# A nanobody interface on a PTS EIIB type-4 domain

The target is a PTS EIIB type-4 domain-containing protein from Bacillota: MIMTLRIDERLIHGQVIATWLKSLSISHIIVANDAAAKDEVLQKTLKMVLPPEQKCLMKGVEDAIRILRDPRCDDMRILLVTANPADAYSLVKSVKGIPEVNLANYGSITKAKVQGKVTVSGMVYLDSEDIEATNALIGTGIPVFTQKTPSDPKKKLTHIS

The starting binder is a nanobody: QVQLVESGGGLVQAGGSLRLSCAASGATSGIIQMTWFRQAPGKEREFVAAVLWFEPGATYLPSVKGRFTISRDNAKNTVYLQMSSLKPEDTAVYYCGGKVISSSNPGKYTSYWGQGTQVTVSS

Here is the predicted structure of the unmutated complex.
């Protein structure tokens, strides 16, 4: 089953993701990102960040959707990861059983382009297109929140004006 | 809009050492991975080593593992390749590559390449 959907523009973010893996007893990480799915060097290097023996699949968005519809996923504990709110929306619309979305880390790598961005947290910055995609995601009725570590409180997101 | 400039190549005897540098400039805030490739005359470009920009992860071509070390200095926007125990088969033009996250299309990465630096290992 899918334990959570994480939006993280780095995809695999070091010690933070290791904490989530332990807290949720994750058996499999599924990364849904078209660019990463085509880049073997990036995949190999990102997997070196993970704990030994952590299973991780890096697939395009459409391939991830097909995998997640397979009933064999019901016996897994899945951390689903994507890079942006638009791909998260596509996943939520196409995959049943996503319980929540953590908008964890987005827009911070390109902080020099903060003009016109809304700051959601110290790790989340949204431009107008990101706001539209995030509001579409919220509009599905799925709980959307920010939470840095499992011990931090969830900050629920509502429609962003 | 990222520029990559390699330096540190040259002629060296077999068994010798060289340190390559690749300085990144321009819109560098989105760099997520830096890579070294090499290309010998008449051969296809070959992956050598890669390092993540924000994490300790690194990967190597098996034939250079233990002889080459990739490292980075984020304050200088520079990646290094320390080459030791050099062999004539290491002779190539060495290229620096960068994967940069797109701020306008976050599901995509843009690849940038340097002009290369020649490494020649004589027997």
């Amino acid at each position: 089953m899918i334990m959570t959907l994480r939006i993280d523009e780095r995809l695999i973010h070091g010690q933070v993701i290791a904490t989530w893996l332990k807290s949720l007893s994750i058996s499999h990480i599924i990364v849904a990102n078209d660019a990463a799915a085509k880049d073997e060097v990036l995949q190999k290097t990102l997997k070196m960040v993970l704990p030994p023996e952590q299973k991780c699949l890096m697939k395009g968005v459409e391939d991830a959707i097909r995998i997640l519809r397979d009933p064999r996923c019901d016996d897994m504990r899945i951390l689903l990861v994507t890079a942006n709110p638009a791909d998260a929306y596509s996943l939520v619309k196409s995959v049943k059983g996503i319980p929540e979305v953590n908008l964890a880390n987005y827009g911070s790598i390109t902080k020099a382009k903060v003009q016109g961005k809304v700051t959601v947290s110290g790790m989340v910055y949204l431009d107008s297109e990101d706001i539209e995609a995030t509001n579409a995601l919220i509009g599905t009725g799925i709980p959307v929140f920010t939470q840095k570590t499992p011990s931090d409180p969830k900050k629920k997101l509502t429609h962003i004006s | 809009q990222v520029q990559l400039v390699e330096s540190g190549g040259g002629l060296v005897q077999a068994g010798g050492s060289l340190r390559l540098s690749c300085a990144a400039s321009g819109a560098t805030s989105g760099i997520i991975q830096m890579t070294w490739f090499r290309q010998a005359p008449g051969k296809e470009r070959e992956f050598v080593a890669a390092v993540l920009w924000f994490e300790p992860g690194a990967t190597y071509l098996p034939s250079v593992k233990g002889r080459f070390t990739i490292s980075r200095d984020n304050a200088k926007n520079t990646v290094y390749l320390q080459m030791s125990s050099l062999k004539p088969e290491d002779t190539a033009v060495y290229y620096c590559g960068g994967k940069v996250i797109s701020s306008s299309n976050p599901g995509k990465y843009t690849s940038y390449w340097g002009q290369g630096t020649q490494v020649t290992v004589s027997s």

The site combines a helical surface, carrying target V41, L42, T45, L46 and V49, with loops that present R10, D39, N84 and I109. The nanobody covers the helical surface with its three CDRs and framework F47, while CDR2 and CDR3 also reach the loops. Numbering runs sequentially along each chain, without an antibody scheme. All structures and outcomes here are predictions, with no affinity measurements behind them.

## The CDR loops and the rim of the site

Round 1 combines G30->V, V51->S and G107->K. The original residues only graze the target: G30 at I109, V51 at T45, and G107 at N33, A35 and N84. Predicted affinity falls sharply, and the variant cannot be placed reliably. Replacing glycines may strain the loops, or losing the valine may loosen CDR2, but the effects cannot be separated.

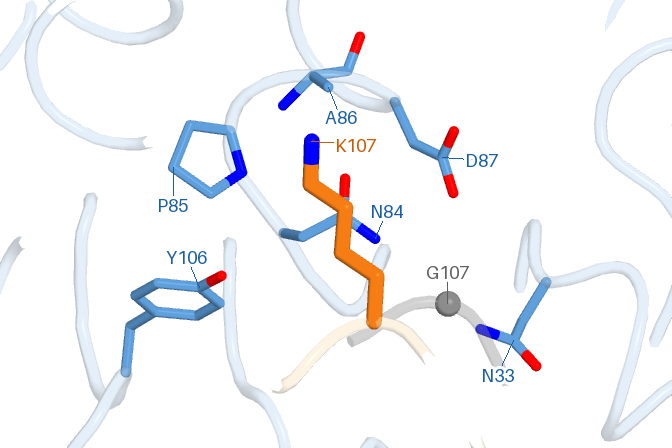
G107->K, overlaid on the earlier pose, with the old residue gray, the new one orange, and target N33, N84, D87 and their neighbours blue. These views use one predicted model apiece and draw its polar contacts as dashes; some don't hold up in repeat predictions, and the text doesn't count them.

Round 2 returns to the starting design with A58->S, K99->E and S104->G. Binder A58 brushes target T45 and M48, K99 forms a salt bridge with target D39, and S104 has no lasting partner. Computed binding goes down steeply, leaving no dependable pose. I suspect the charge reversal, which would set two carboxylates face to face, though the other mutations could contribute.

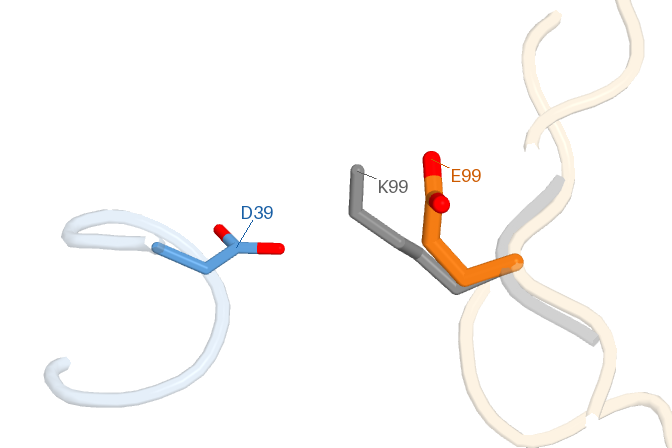
K99->E, overlaid on the earlier pose, beside target D39.

Round 3 makes S29->G in CDR1, where the serine lightly touches target I109. This is predicted to impair binding. The glycine keeps that faint contact, and binder F54 and P106 even gain packing against target I109 and N84, respectively. The contacts do not explain the loss; a floppier loop might.

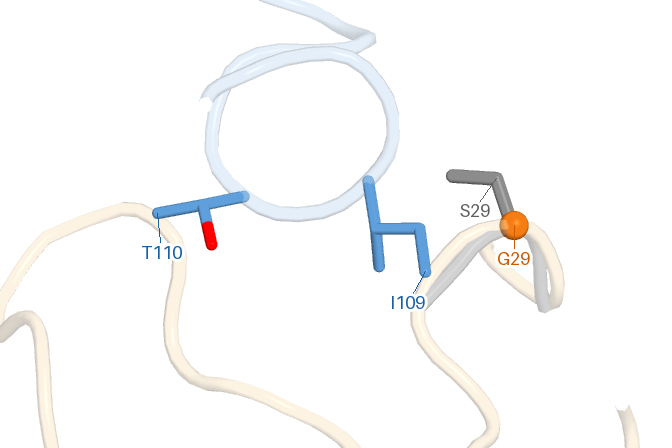
S29->G near target I109 and T110.

In round 4, I101->K replaces a CDR3 isoleucine lying against target E9 and I109. The mutation is predicted to be very harmful, and the starting design remains the best so far. No convincing complex emerges. Although lysine could in principle pair with target E9, a branched, nonpolar side chain probably suits the surface beside I109 better.

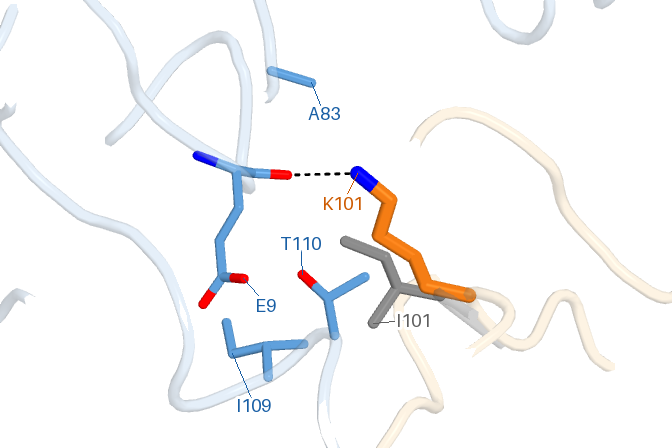
I101->K among target E9, A83, I109 and T110.

Round 5 tries G107->N, at the CDR3 glycine that skims target N33, A35 and N84. Predicted affinity rises, making this the best design so far. The asparagine hydrogen-bonds to target N84 and D87, so its short amide seems to reach polar partners that glycine leaves unused. Elsewhere, binder F54 settles against target I109, while packing is lost between binder I32 and target L42 and between binder P106 and target Y106.

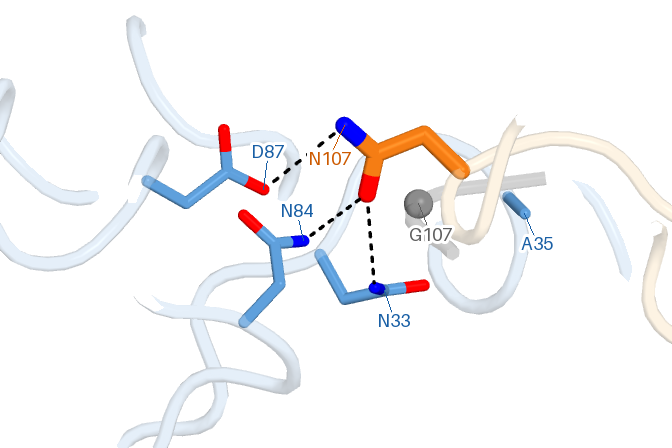
G107->N with target N33, A35, N84 and D87.

## Around target R10 and the N84 patch

Round 6, with N107 carried forward, makes E55->L in CDR2. The glutamate forms a salt bridge with target R10, rests against H13 and hydrogen-bonds to the backbone of G14. Computed binding goes far down, and the model finds no trustworthy pose. Leucine can supply neither the charge nor the hydrogen bond, which likely leaves this target loop without its anchor.

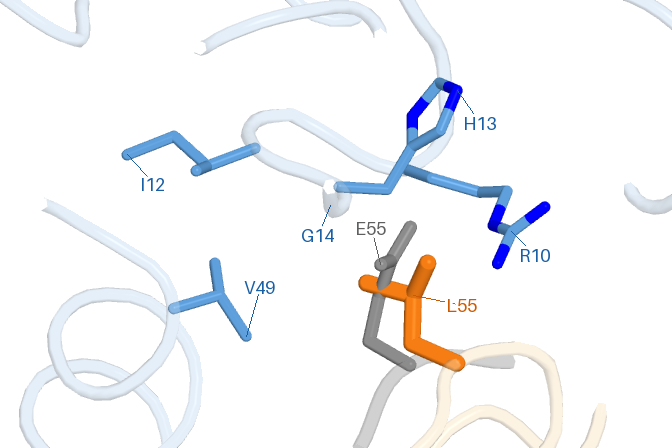
E55->L beside target R10, I12, H13, G14 and V49.

Round 7 makes N107->Y, replacing the amide bonded to target N84 and D87. Predicted affinity falls a long way. The tyrosine lies against target D87 and still hydrogen-bonds to it, but the bond to N84 is gone, and binder I101 loses its packing against target T110. The ring is probably too long to serve both partners without shifting CDR3.

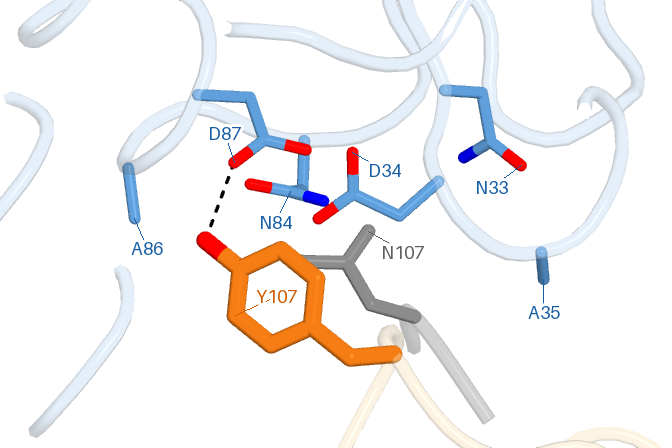
N107->Y near target N33, A35, N84 and D87.

## CDR1 and CDR2, between target L42 and R10

Round 8 introduces I32->N in CDR1, where the isoleucine now only grazes target L42. This is predicted to impair binding severely. Asparagine makes the same marginal contact, and binder K99 gains packing against target D39, but binder Q33 loses its hydrogen bond to target T45. My reading is that I32 helps shape CDR1, and so matters more than its direct contact suggests.

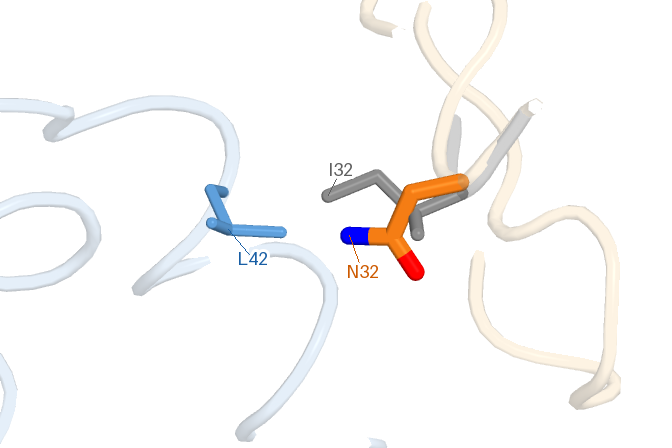
I32->N next to target L42.

Round 9 tests F54->E in CDR2. The phenylalanine sits against target R10 and I109, and its backbone hydrogen-bonds to R10. Computed binding goes down. The glutamate still touches R10 but forms no salt bridge, and both the backbone bond and the I109 contact disappear, with some repacking in CDR1 and CDR3. A ring spanning both target residues appears more useful here than a complementary charge.

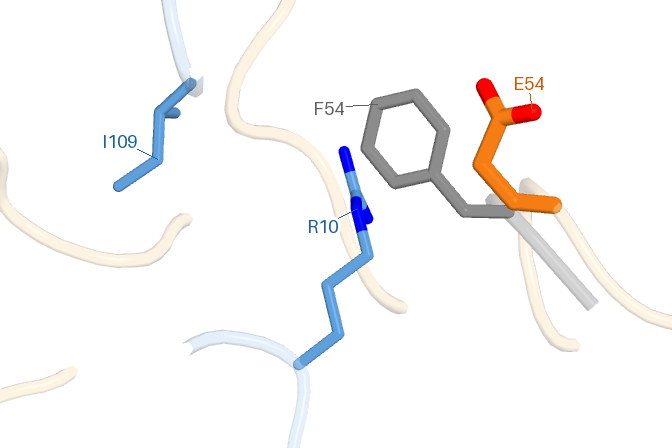
F54->E with target R10 and I109.

In round 10, Q33->L replaces a CDR1 glutamine that leans on target L42 and hydrogen-bonds to T45. The mutation is predicted to be helpful, and it joins N107 in the best design so far. Leucine gives up the hydrogen bond and packs against both target residues. Threonine offers a methyl group as well as a hydroxyl, so a nonpolar partner may fit well while costing less to strip of water than an amide.

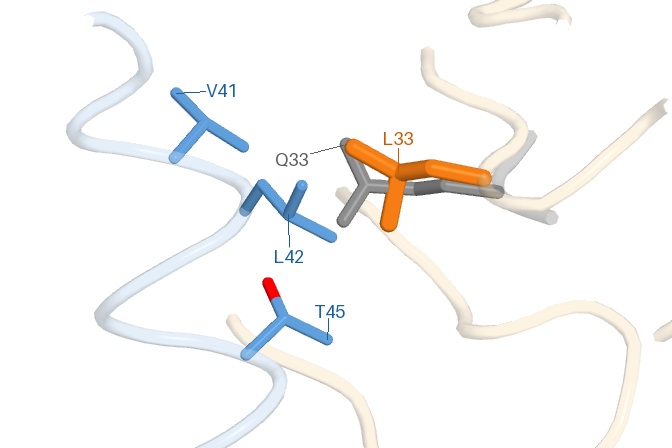
Q33->L beside target V41, L42 and T45.

## Target D39 and the adjoining helix

Round 11 makes K99->L in CDR3, where the lysine lies along target D39 and forms a salt bridge with it. Predicted affinity falls steeply. With no reliable pose to inspect, the simplest inference is that leucine leaves the aspartate without a compensating charge.

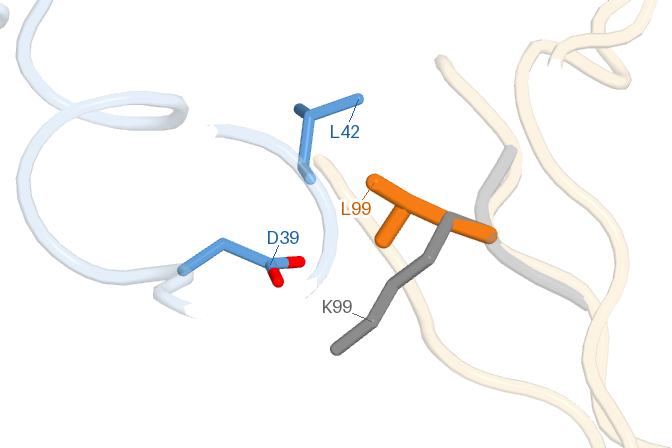
K99->L, overlaid on the earlier pose, near target D39 and L42.

Round 12 replaces the same partner of target D39 through K99->Y. This too is predicted to be very harmful. Tyrosine keeps the packing against D39 but loses the salt bridge. Binder T59 gains contact with target M48, and binder P106 with target N84 and Y106, yet the extra packing apparently cannot make up for the ion pair.

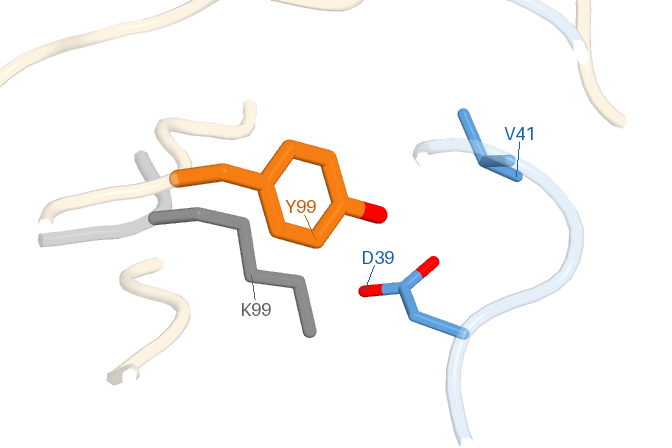
K99->Y with target D39 and V41.

Round 13 combines I32->L, T59->L and K99->S. Binder I32 brushes target L42, T59 rests on target K44 and T45 with a hydrogen bond to the latter, and K99 pairs with target D39. Together the mutations are predicted to impair binding greatly.

Binder L32 now grazes target E9 and I109, while L59 touches target K44 and M48 but leaves T45. Binder S99 hydrogen-bonds to target D39, and L33 picks up target V41. Losing the lysine's charge is a plausible cause, given the other substitutions there, but either new leucine could add to the damage.

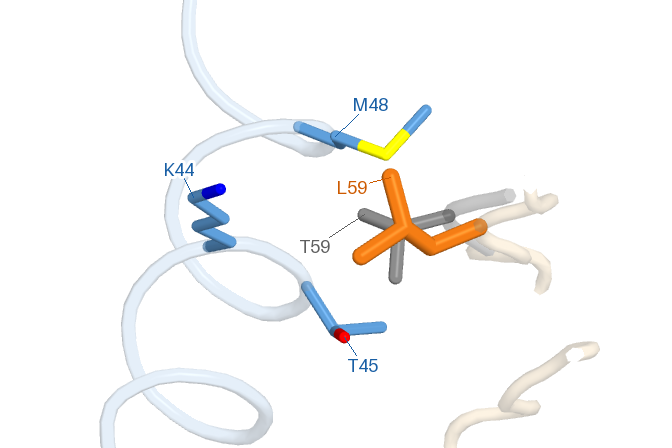
T59->L beside target K44, T45 and M48.

## Across the site, from target R10 to T45

Round 14 brings F54->Y, A58->T and N105->R to the design carrying L33 and N107. Binder F54 contacts target R10 and I109, with its backbone bonded to R10; A58 skims target T45 and M48; and N105 has no persistent contact. Computed binding goes up, and all three mutations enter the best design so far.

Binder Y54 retains both packing partners without the backbone bond, T58 remains marginal, and R105 finds no steady partner. Binder S103 takes over from P106 against target T110. These contacts offer no clear explanation, and no single mutation can take the credit.

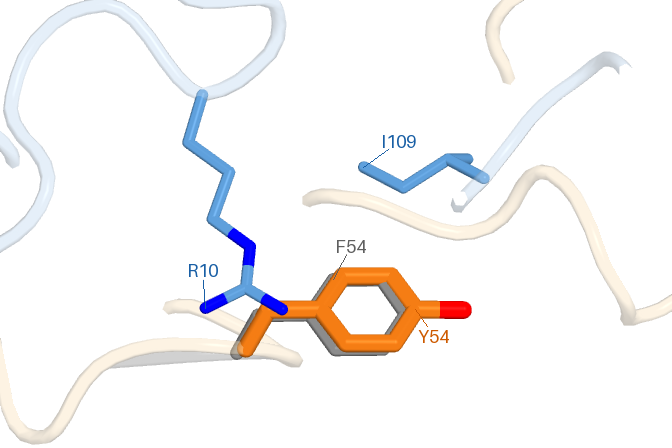
F54->Y with target R10 and I109.

Round 15 tries I32->L alone, at a residue now lightly touching target L42 and I109. Predicted affinity falls. Leucine sits more firmly on target L42, and binder T59 gains target K44. However, binder Y54 loses target I109, E55 loses its salt bridge to target R10, and N107 its bond to target N84. A closer local fit may come at the price of displacing the other loops.

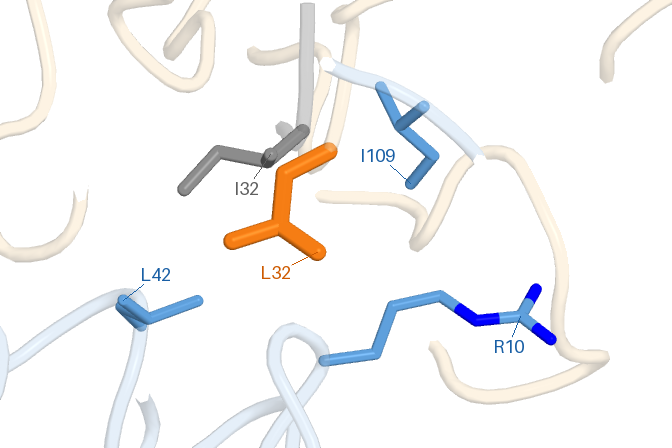
I32->L among target R10, L42 and I109.

Round 16 makes T59->G, removing a CDR2 side chain that rests on target T45. The mutation is predicted to be strongly harmful, so the threonine stays. Glycine only brushes target M48. Binder A50 now meets target T45, but L52 comes off target L46, S103 leaves target T110, and E55 loses its salt bridge to target R10. Threonine probably both steadies CDR2 and helps seat it on the helix.

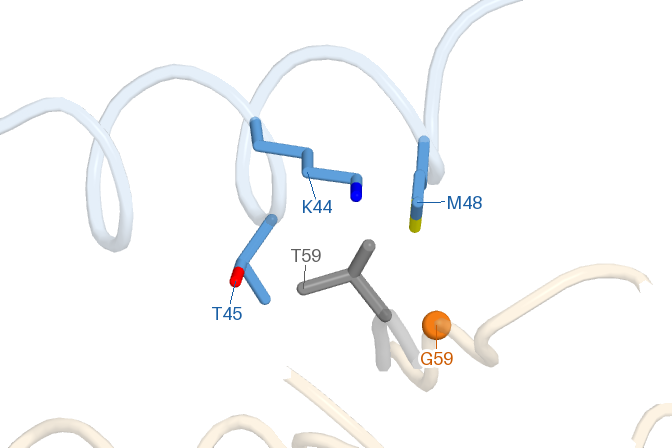
T59->G near target K44, T45 and M48.

## The whole interface

The best design overall comes from round 14 and carries Q33->L, F54->Y, A58->T, N105->R and G107->N: QVQLVESGGGLVQAGGSLRLSCAASGATSGIILMTWFRQAPGKEREFVAAVLWYEPGTTYLPSVKGRFTISRDNAKNTVYLQMSSLKPEDTAVYYCGGKVISSSRPNKYTSYWGQGTQVTVSS

Its predicted binding is far better than that of the starting nanobody, and its interface is modelled with confidence.

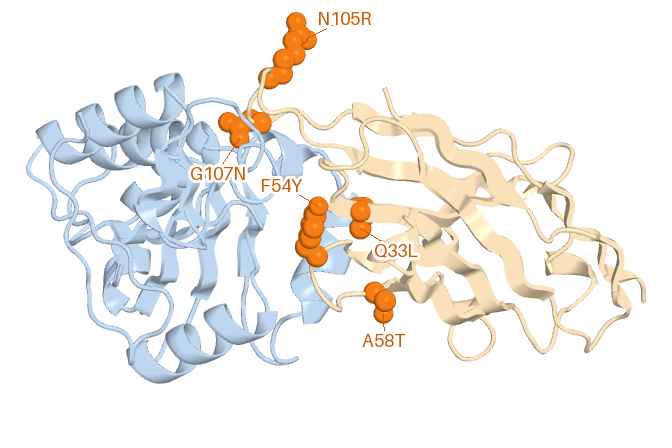
The final complex, with the target pale blue, the binder pale orange, and side chains that differ from the start as orange spheres.

The predictions favor a largely nonpolar centre flanked by well-matched polar contacts. On the helical surface, binder L33 covers target L42 and T45, where leucine is preferred to glutamine, and the compact binder T59 rests on T45. Binder F47, L52 and Y109 complete this packing over target A35, V41, L42, T45 and L46, although no round varies them.

Around that centre, the models favor lysine at binder 99 for target D39, glutamate at 55 for target R10 and the G14 backbone, and a short amide at 107, which ends up hydrogen-bonded to target N33, N84 and D87. They also favor an aromatic ring at binder 54 across target R10 and I109, and isoleucine at 101 against target T110, with binder S103 alongside on target T110 and K111.

For predicted affinity, avoid trading either salt bridge for packing, placing charge at binder 54 or 101, putting a bulky residue at 107, or substituting glycine at 29 or 59. Keep isoleucine at binder 32 as well: it makes little direct contact, yet both replacements lower computed binding and disturb interactions elsewhere.